# Antibody Fv design against an Actinomycetes ABM domain-containing protein

Target sequence: MITEHALLTVLPGREAEFETAFGQARAIIAAMPGFRELTLSRSIEAPGTYLLLVGWDRLEDHTVGFRQSPEYQRWKALLHHFYDPFPDVTHFRRVY

Starting Fv, numbered sequentially along each chain: VH: EVQLVESGGGVVQPGRSLRLSCAASEFTVRDSYMHWVRQAPGKGLEWVALIRPDSKRKYYADSVKGRFTISRDNSKNTLYLQMNSLRAEDTAVYYCARLDFYPPEPSPESHVWGQGTTVTVSS VL: EIVMTQSPAFMSATPGDKVNISCKASQDKLIQVNWYQQKPGEAAIFIIQEIPFLVPGISPRFSGSGYGTDFTLTINNIESEDAAYYFCLQYNSRPLTFGGGTKVEIK

The two are predicted to dock like this:
């Protein structure tokens, strides 16, 4: 299982609007081949920052399957205008 | 038709100032991600500045930070680049561009370039 | 900053050829690559959105592909009207960076 990781920096004052948009966007990614799970957590120390963790069967299910899909364009349209800067996205292989 | 037309280029001495204008047709500069991009003679394109739709956020390349200011006049639907303390290395063709990276479907109107205006800084 | 290395800088093609233009990113940051066409004396136009998505109104002879750090613009059955400068752009990591451009000429 592969874990997608991103720290999302949301425009100040747009946090509630972002969370509402994310609630809509969840169904898009959840329908993708190889999707397993998703969590979105808000930072306690920096409340404008969110932790996104997404579980995938394979790395390519995210990096090609989702990222190069029409569904990703809809996901991006709902969410990416909230970010500044655009997040670095990294992947982890679960060991435990 | 959707287009961008730059103006205000010219020949200036180092240390002087110049203001570029970019008039937009058939879309609203206020609601768009507006950029300046430049191309020095014989070189590739270099991003210069961005103004976001909310007007509160502006971003600059390190090479121009503190010297250049991006702005817009929504009543004239016009984007500006104020260039102060000009240097020889600022010599380039300057393009304004709408680059909207967030449409849900591809659109020819989401990315629009002007034809450019030439700035020459001659010492 | 992500450097986009575009190749070749110049190519000459015969009508009907299949042409490939490469952009390579200096880092694998899940880059989404856009492509533009600029004819001499004209404004650049948007041809490919974020790797594979053809912009409406652009000939289906154009296609985009890529993964990781390697991205390609392909022109199938190249025609004389395709003579232009082509360049890529990444915008997922600020500052926005461009490939150095490819001049395509048709014999």
């Amino acid at each position: 299982m592969i874990t997608e990781h991103a720290l999302l920096t949301v425009l100040p004052g747009r946090e509630a609007e972002f969370e509402t948009a994310f609630g809509q966007a969840r169904a898009i990614i959840a329908a993708m081949p190889g999707f397993r799970e998703l969590t979105l957590s808000r930072s306690i120390e920096a409340p404008g920052t969110y932790l996104l963790l997404v579980g995938w069967d394979r790395l390519e299910d995210h990096t090609v399957g989702f990222r190069q899909s029409p569904e990703y364009q809809r996901w991006k349209a709902l969410l990416h205008h909230f970010y500044d800067p655009f997040p670095d996205v990294t992947h982890f292989r679960r060991v435990y | 038709e959707v287009q961008l037309v730059e103006s205000g280029g010219g020949v200036v001495q180092p240390g002087r100032s110049l203001r570029l204008s970019c008039a937009a047709s058939e879309f609203t500069v206020r609601d768009s991600y507006m950029h300046w991009v430049r191309q020095a003679p014989g070189k590739g394109l270099e991003w210069v500045a961005l103004i976001r739709p909310d007007s509160k956020r502006k971003y600059y390349a390190d090479s121009v930070k503190g010297r250049f200011t991006i702005s817009r006049d929504n009543s004239k639907n016009t984007l500006y680049l104020q260039m102060n303390s000009l240097r020889a290395e600022d010599t380039a063709v300057y393009y304004c561009a709408r680059l909207d990276f967030y449409p849900p479907e591809p659109s020819p109107e989401s990315h629009v370039w002007g034809q450019g205006t030439t700035v020459t800084v001659s010492s | 900053e992500i450097v986009m290395t575009q190749s070749p800088a110049f190519m000459s093609a015969t009508p009907g050829d299949k042409v490939n233009i490469s952009c390579k990113a200096s880092q694998d940051k899940l880059i989404q690559v856009n492509w533009y066409q600029q004819k001499p004396g004209e404004a650049a136009i948007f041809i490919i959105q974020e790797i594979p998505f053809l912009v409406p109104g652009i000939s289906p002879r154009f296609s985009g592909s890529g993964y990781g750090t390697d991205f390609t613009l392909t022109i199938n059955n190249i025609e004389s009207e395709d003579a232009a400068y082509y360049f890529c752009l990444q915008y997922n990591s600020r500052p926005l960076t461009f490939g150095g451009g490819t001049k395509v000429e048709i014999k």

All structures were computed, and every effect on binding was inferred from those models rather than measured.

## Candidate 1

Heavy-chain tyrosine 33 to glutamine with light-chain phenylalanine 53 to valine was flagged as probably far looser than the template, initially the starting Fv. No reliable complex emerged. In CDR-H1, Tyr33 had only grazed target His81, whereas Phe53 in CDR-L2 had covered target Gln68, Ser69, Pro70 and Gln73. Valine may have been too small for that surface.

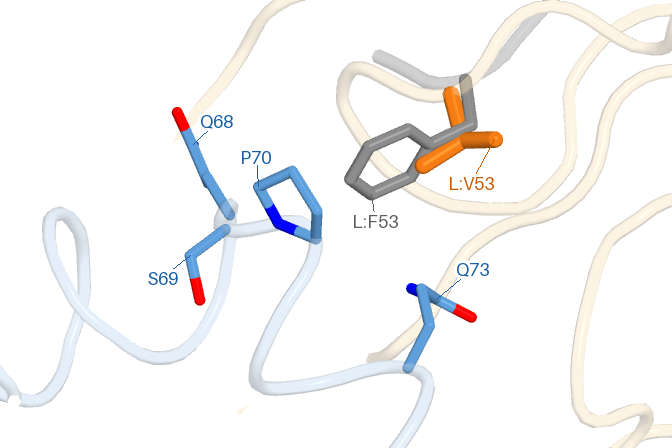
Light-chain phenylalanine 53 to valine beside target Gln68, Ser69, Pro70 and Gln73, with the old side chain gray, the new one orange and the target blue. These views use one predicted model apiece and draw its polar contacts as dashes; a bond that most other predictions lack is treated as absent in the text.

## Candidate 2

With heavy-chain phenylalanine 101 to glycine and light-chain leucine 30 to phenylalanine, engagement was expected to be severely impaired. The model gave no dependable placement. Phe101 in CDR-H3 had hydrogen-bonded through its backbone to target Lys76, and Leu30 in CDR-L1 had nestled against target Thr63, Arg67, Val89 and His91. Glycine could have loosened one loop, or the ring crowded the other.

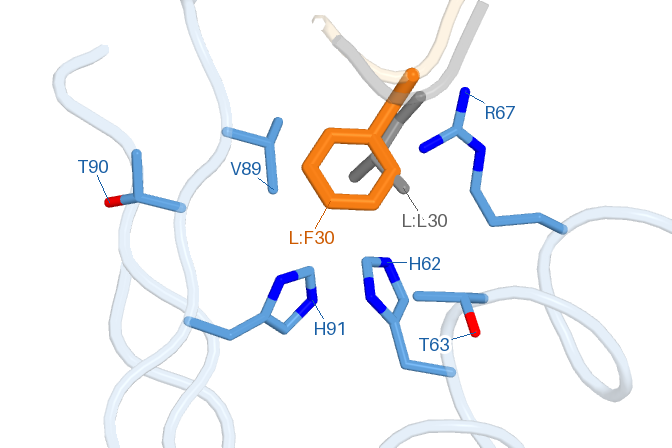
Light-chain leucine 30 to phenylalanine among target His62, Thr63, Arg67, Val89, Thr90 and His91.

## Candidate 3

Heavy-chain arginine 57 to lysine, light-chain lysine 29 to arginine and light-chain phenylalanine 53 to alanine had a strongly unfavorable predicted effect. The binding mode became uncertain. Arg57 (CDR-H2) and Lys29 (CDR-L1) had formed salt bridges with target Asp84 and Asp88, respectively. Both kept their charge, making loss of the Phe53 ring a plausible but unproven cause.

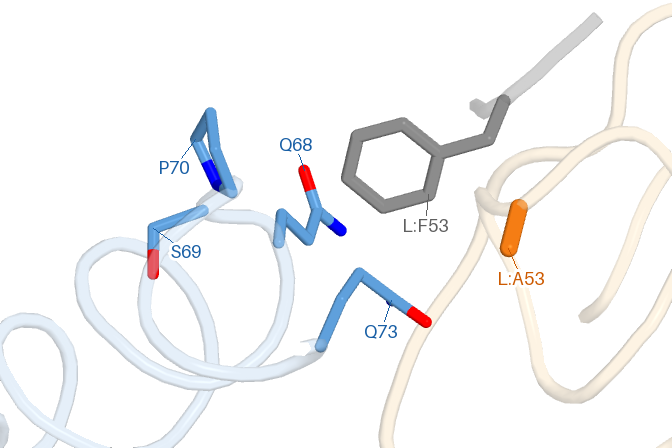
Light-chain phenylalanine 53 to alanine beside target Gln68, Ser69, Pro70 and Gln73.

## Candidate 4

Heavy-chain tyrosine 59 to asparagine with light-chain proline 52 to histidine probably bound much more loosely than the template. No convincing pose was found. Tyr59 in CDR-H2 had rested against target Asp84 and hydrogen-bonded to it, a combination the shorter asparagine might not reproduce. Pro52 in CDR-L2 had only brushed target Gln68.

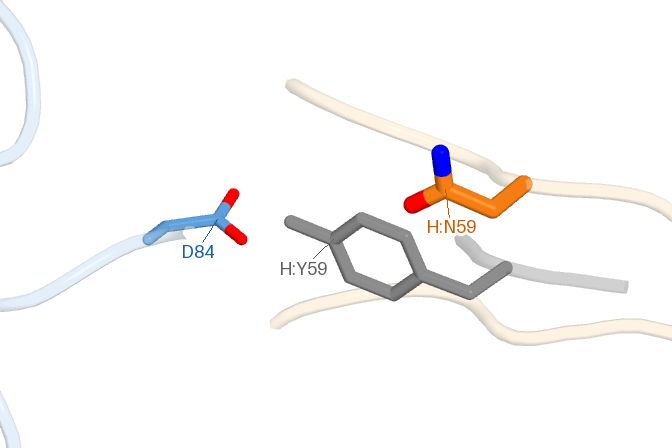
Heavy-chain tyrosine 59 to asparagine near target Asp84.

## Candidate 5

Taking on heavy-chain proline 103 to serine and light-chain asparagine 92 to histidine likely enhanced engagement, and this candidate became the template. Ser103 in CDR-H3, like the proline, skimmed target Gln73 and Ala77. His92 in CDR-L3 touched target Phe86 less than the asparagine had. Heavy-chain Pro104 gained packing against target Arg74, but heavy-chain Arg57 lost its salt bridge and light-chain Leu30 left target His91. These mixed changes did not clearly explain the gain.

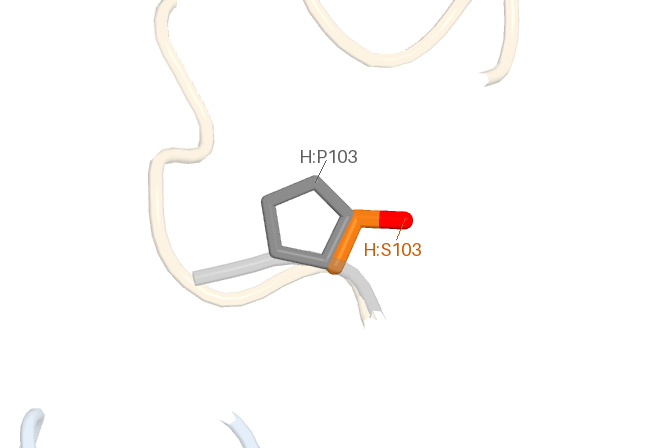
Heavy-chain proline 103 to serine, with no target residue close enough to draw.

## Candidate 6

The computed effect of heavy-chain arginine 30 to serine, heavy-chain aspartate 54 to lysine and light-chain proline 52 to lysine was highly unfavorable. The Fv could not be placed with confidence. Neither Arg30 (CDR-H1) nor Asp54 (CDR-H2) had held a steady target contact, and Pro52 had been marginal, so the old contacts offered no explanation.

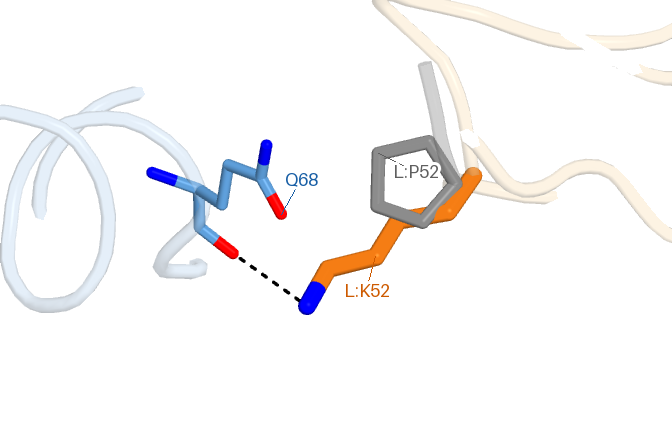
Light-chain proline 52 to lysine near target Gln68.

## Candidate 7

Heavy-chain lysine 56 to asparagine with light-chain proline 52 to lysine was flagged as probably much looser than the template. Again no trustworthy complex formed. Lys56 in CDR-H2 had made no lasting contact and Pro52 had scarcely reached target Gln68, leaving the cause unclear.

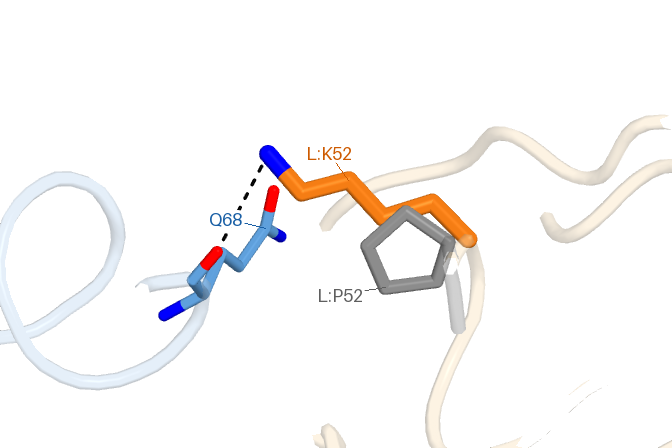
Light-chain proline 52 to lysine alongside target Gln68.

## Candidate 8

With heavy-chain tyrosine 33 to serine and heavy-chain arginine 52 to asparagine, engagement was likely impaired. Arg52 in CDR-H2 had hydrogen-bonded to the backbone of target His81, despite lying near the like-charged target Arg14. Neither new residue kept a steady contact. Losing arginine's reach perhaps outweighed both the relief from repulsion and a hydrogen bond gained between light-chain Tyr91 and target Lys76.

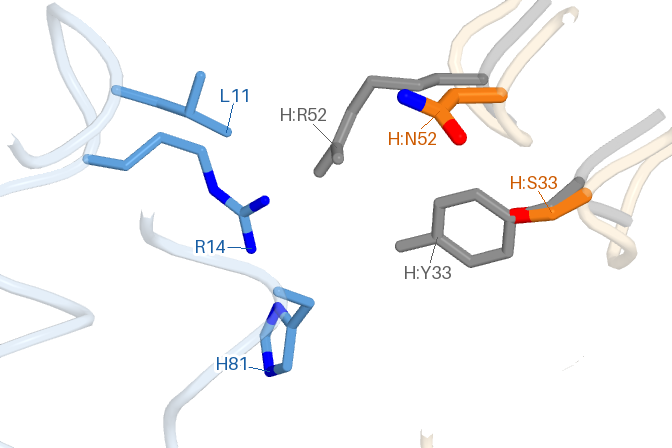
Heavy-chain arginine 52 to asparagine and tyrosine 33 to serine near target Leu11, Arg14 and His81.

## Candidate 9

Heavy-chain tyrosine 59 to lysine with heavy-chain proline 104 to threonine was predicted to be very unfavorable for binding. Lys59 traded the tyrosine's packing and hydrogen bond for a salt bridge to target Asp84. Thr104 in CDR-H3 kept target Arg74 but lost Ala77, and light-chain Glu50 and Ile51 also lost packing. Charge pairing apparently could not make up for the poorer fit.

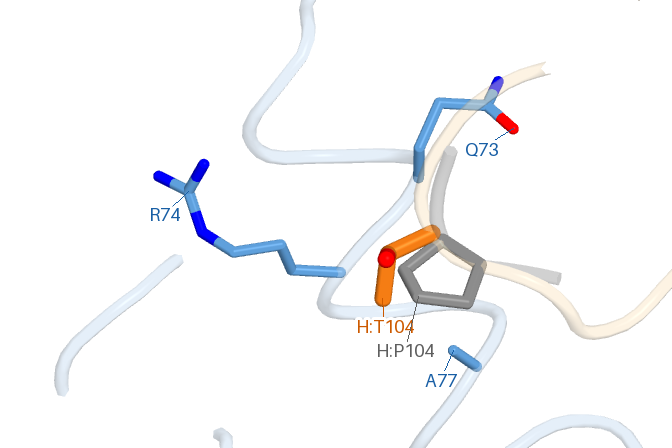
Heavy-chain proline 104 to threonine beside target Gln73, Arg74 and Ala77.

## Candidate 10

Heavy-chain lysine 56 to asparagine with light-chain glutamine 32 to asparagine was probably indistinguishable from the template in binding, and was not carried forward. Position 56 stayed out of contact. In CDR-L1, the shorter amide of Asn32 preserved the hydrogen bond to the backbone of target Arg67, although light-chain Leu30 stopped packing against that residue.

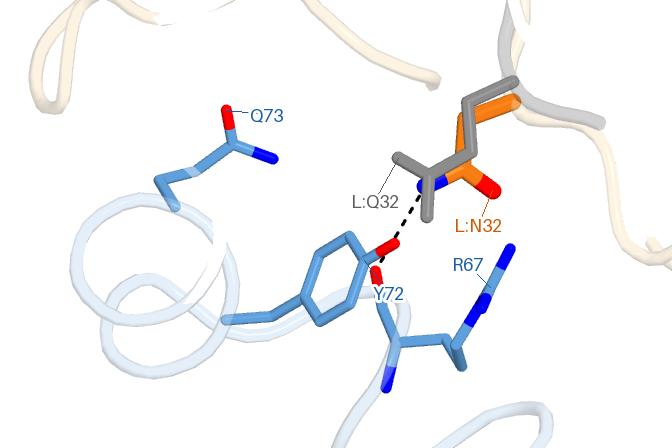
Light-chain glutamine 32 to asparagine near target Arg67, Tyr72 and Gln73.

## Candidate 11

Adopting heavy-chain tyrosine 102 to threonine and light-chain leucine 30 to tryptophan was expected to impair engagement greatly. Tyr102 in CDR-H3 had spanned target His80 and His81, while threonine reached only His81. Trp30 retained the backbone hydrogen bond to target Arg67 and contact with Thr63, but packed against Leu59 and His91 instead of Arg67 and Val89. The larger ring seemed a poor match for leucine's niche, though either replacement could have been responsible.

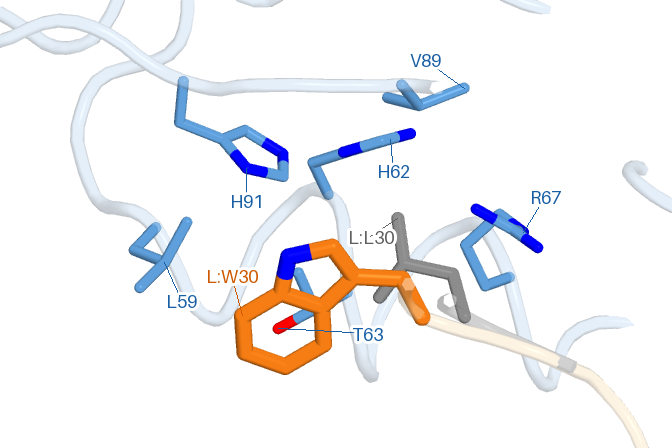
Light-chain leucine 30 to tryptophan among target Leu59, His62, Thr63, Arg67, Val89 and His91.

## Candidate 12

Heavy-chain arginine 52 to tyrosine with heavy-chain aspartate 54 to tyrosine had a sharply unfavorable modelled effect. Tyr52 merely grazed target Leu11 and His81, Tyr54 found no partner, and light-chain Gln32 lost its hydrogen bond. As with asparagine at position 52, the bond to the target His81 backbone disappeared, suggesting that a long, flexible donor suited this spot.

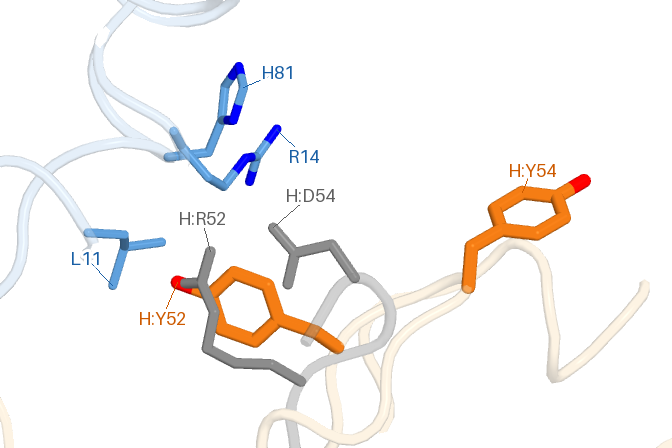
Heavy-chain arginine 52 to tyrosine and aspartate 54 to tyrosine near target Leu11, Arg14 and His81.

## Candidate 13

Heavy-chain arginine 57 to isoleucine, light-chain glutamine 32 to methionine and light-chain glutamate 50 to asparagine together were flagged as probably far looser than the template. The Fv docked differently. Ile57 lost target Leu11, and Met32 lay against target Phe86 instead of bonding to Arg67. In CDR-L2, Glu50's salt bridge to target Lys76 gave way to a backbone hydrogen bond from Asn50. That charge pair may have helped orient the binder.

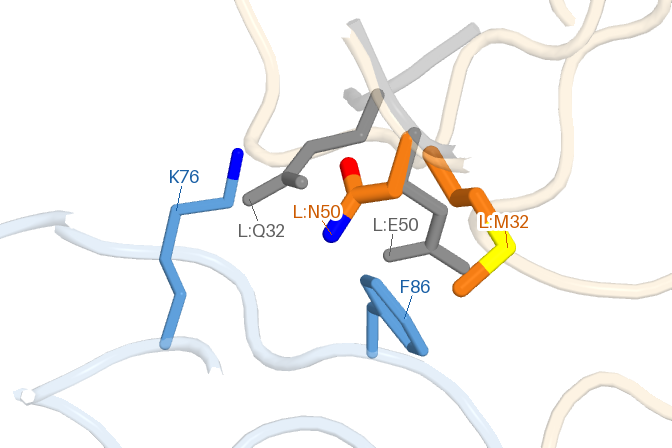
Light-chain glutamate 50 to asparagine and glutamine 32 to methionine near target Lys76 and Phe86, with the old binder laid onto the new pose.

## Candidate 14

With heavy-chain aspartate 54 to lysine, light-chain glutamine 32 to proline and light-chain proline 52 to lysine, engagement was likely enhanced, and all three entered the template. Lys54 and Pro32 made no steady contacts, but light-chain Lys52 lay against target Gln68 and hydrogen-bonded to its backbone. Heavy-chain Arg57 regained its salt bridge to target Asp84, and packing shifted elsewhere.

Both lysines had appeared in candidate 6, and Lys52 in candidate 7, so any benefit seemed to depend on context. Moving proline from light-chain position 52 to 32 may have reshaped the loops, but no replacement was tested alone.

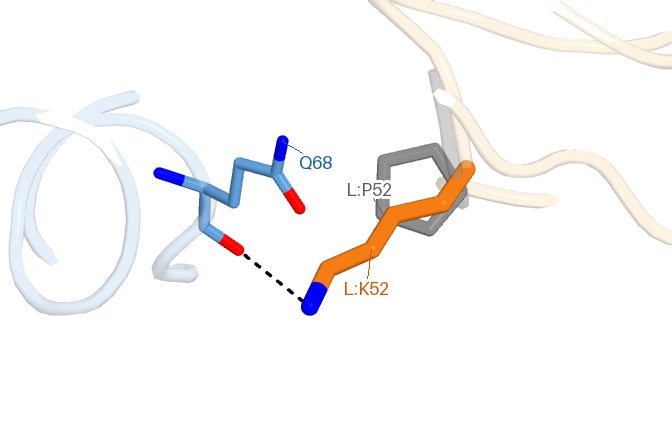
Light-chain proline 52 to lysine next to target Gln68.

## Candidate 15

The predicted effect of heavy-chain lysine 56 to asparagine with light-chain leucine 30 to glutamate was strongly unfavorable. Asn56 remained out of contact. Glu30 gained a salt bridge to target Arg67 and a hydrogen bond to His91, but gave up leucine's packing against Thr63 and Val89. Light-chain His92 also left target Phe86. The cost of putting a charge in a partly nonpolar niche plausibly exceeded the value of the new bonds.

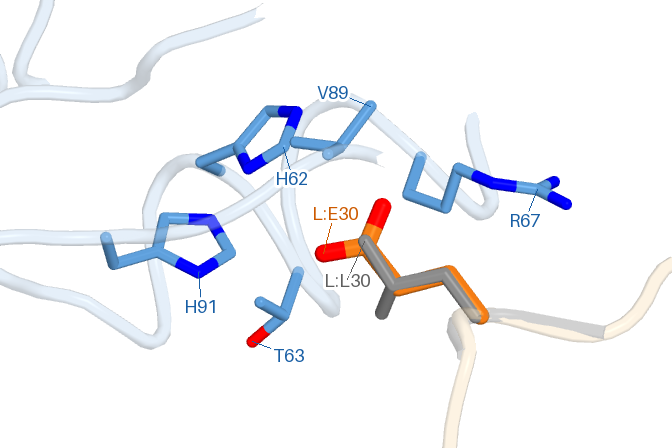
Light-chain leucine 30 to glutamate among target His62, Thr63, Arg67, Val89 and His91.

## Candidate 16

Light-chain glutamate 50 to tryptophan, phenylalanine 53 to leucine and histidine 92 to valine probably bound far more loosely than the template. Trp50 packed against target Tyr72, Gln73 and Lys76 but could not form the salt bridge. Leu53 retained only target Gln73, and Val92 kept Phe86 while losing the hydrogen bond His92 had by then made to Asp88. Light-chain Lys52 also lost target Gln68. Added bulk apparently did not compensate for these losses.

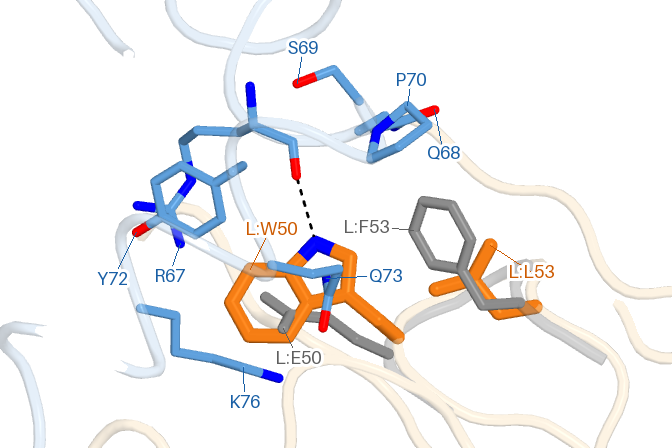
Light-chain glutamate 50 to tryptophan and phenylalanine 53 to leucine near target Arg67, Gln68, Ser69, Pro70, Tyr72, Gln73 and Lys76.

## Candidate 17

Taking on heavy-chain aspartate 100 to glutamate and heavy-chain glutamate 105 to serine likely enhanced engagement, and both were kept. Neither CDR-H3 position touched the target steadily before or after. Contacts did not explain the gain, which might have reflected loop shape or reduced negative charge.

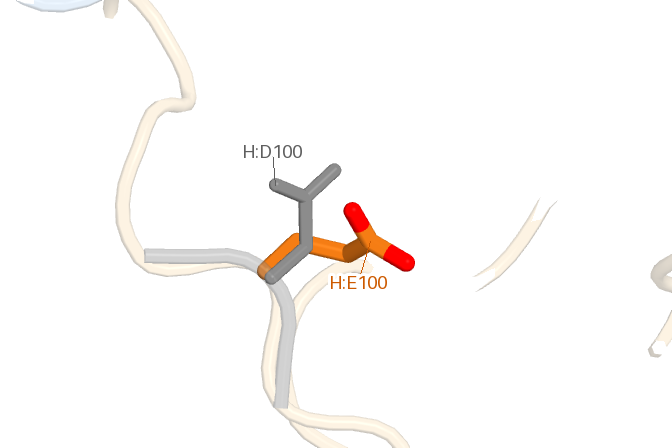
Heavy-chain aspartate 100 to glutamate, with no target residue close enough to draw.

## Final design and target preferences

Candidate 17 was the best overall, with a confidently modelled interface and predicted binding far better than the start. It carried heavy-chain Lys54, Glu100, Ser103 and Ser105, and light-chain Pro32, Lys52 and His92.

Final sequence: VH: EVQLVESGGGVVQPGRSLRLSCAASEFTVRDSYMHWVRQAPGKGLEWVALIRPKSKRKYYADSVKGRFTISRDNSKNTLYLQMNSLRAEDTAVYYCARLEFYSPSPSPESHVWGQGTTVTVSS VL: EIVMTQSPAFMSATPGDKVNISCKASQDKLIPVNWYQQKPGEAAIFIIQEIKFLVPGISPRFSGSGYGTDFTLTINNIESEDAAYYFCLQYHSRPLTFGGGTKVEIK

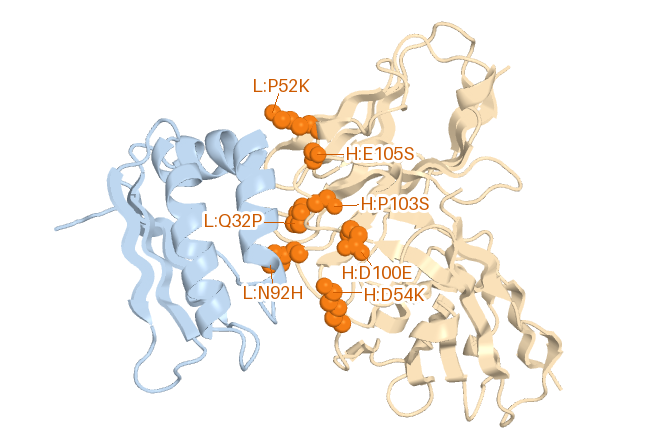
The final complex, with the target pale blue, the binder pale orange and side chains that differ from the start as orange spheres.

Because replacements came in groups, preferences at single positions remained inferences. On the light chain, the predictions favored a medium aliphatic residue at 30 against target Thr63, Arg67 and Val89, an acid at 50 for Lys76, and an aromatic ring at 53 across Gln68 to Pro70 and Gln73. Lys29 and Arg94 paired with target Asp88 and Asp84, while His92 combined packing against Phe86 with a hydrogen bond to Asp88. Lys52 suited target Gln68, but appeared in improved designs only alongside Pro32 and heavy-chain Lys54.

On the heavy chain, the predictions favored arginine at 52 to reach the target His81 backbone and at 57 against Leu11, tyrosine at 59 for Asp84 and at 102 over His80 and His81, and proline at 104 against Arg74 and Ala77. The backbone of Phe101 held target Lys76.

The models argued against shrinking the contacting aromatic rings, putting bulk or charge at light-chain 30, removing the acid at light-chain 50, and trading close packing for a new salt bridge.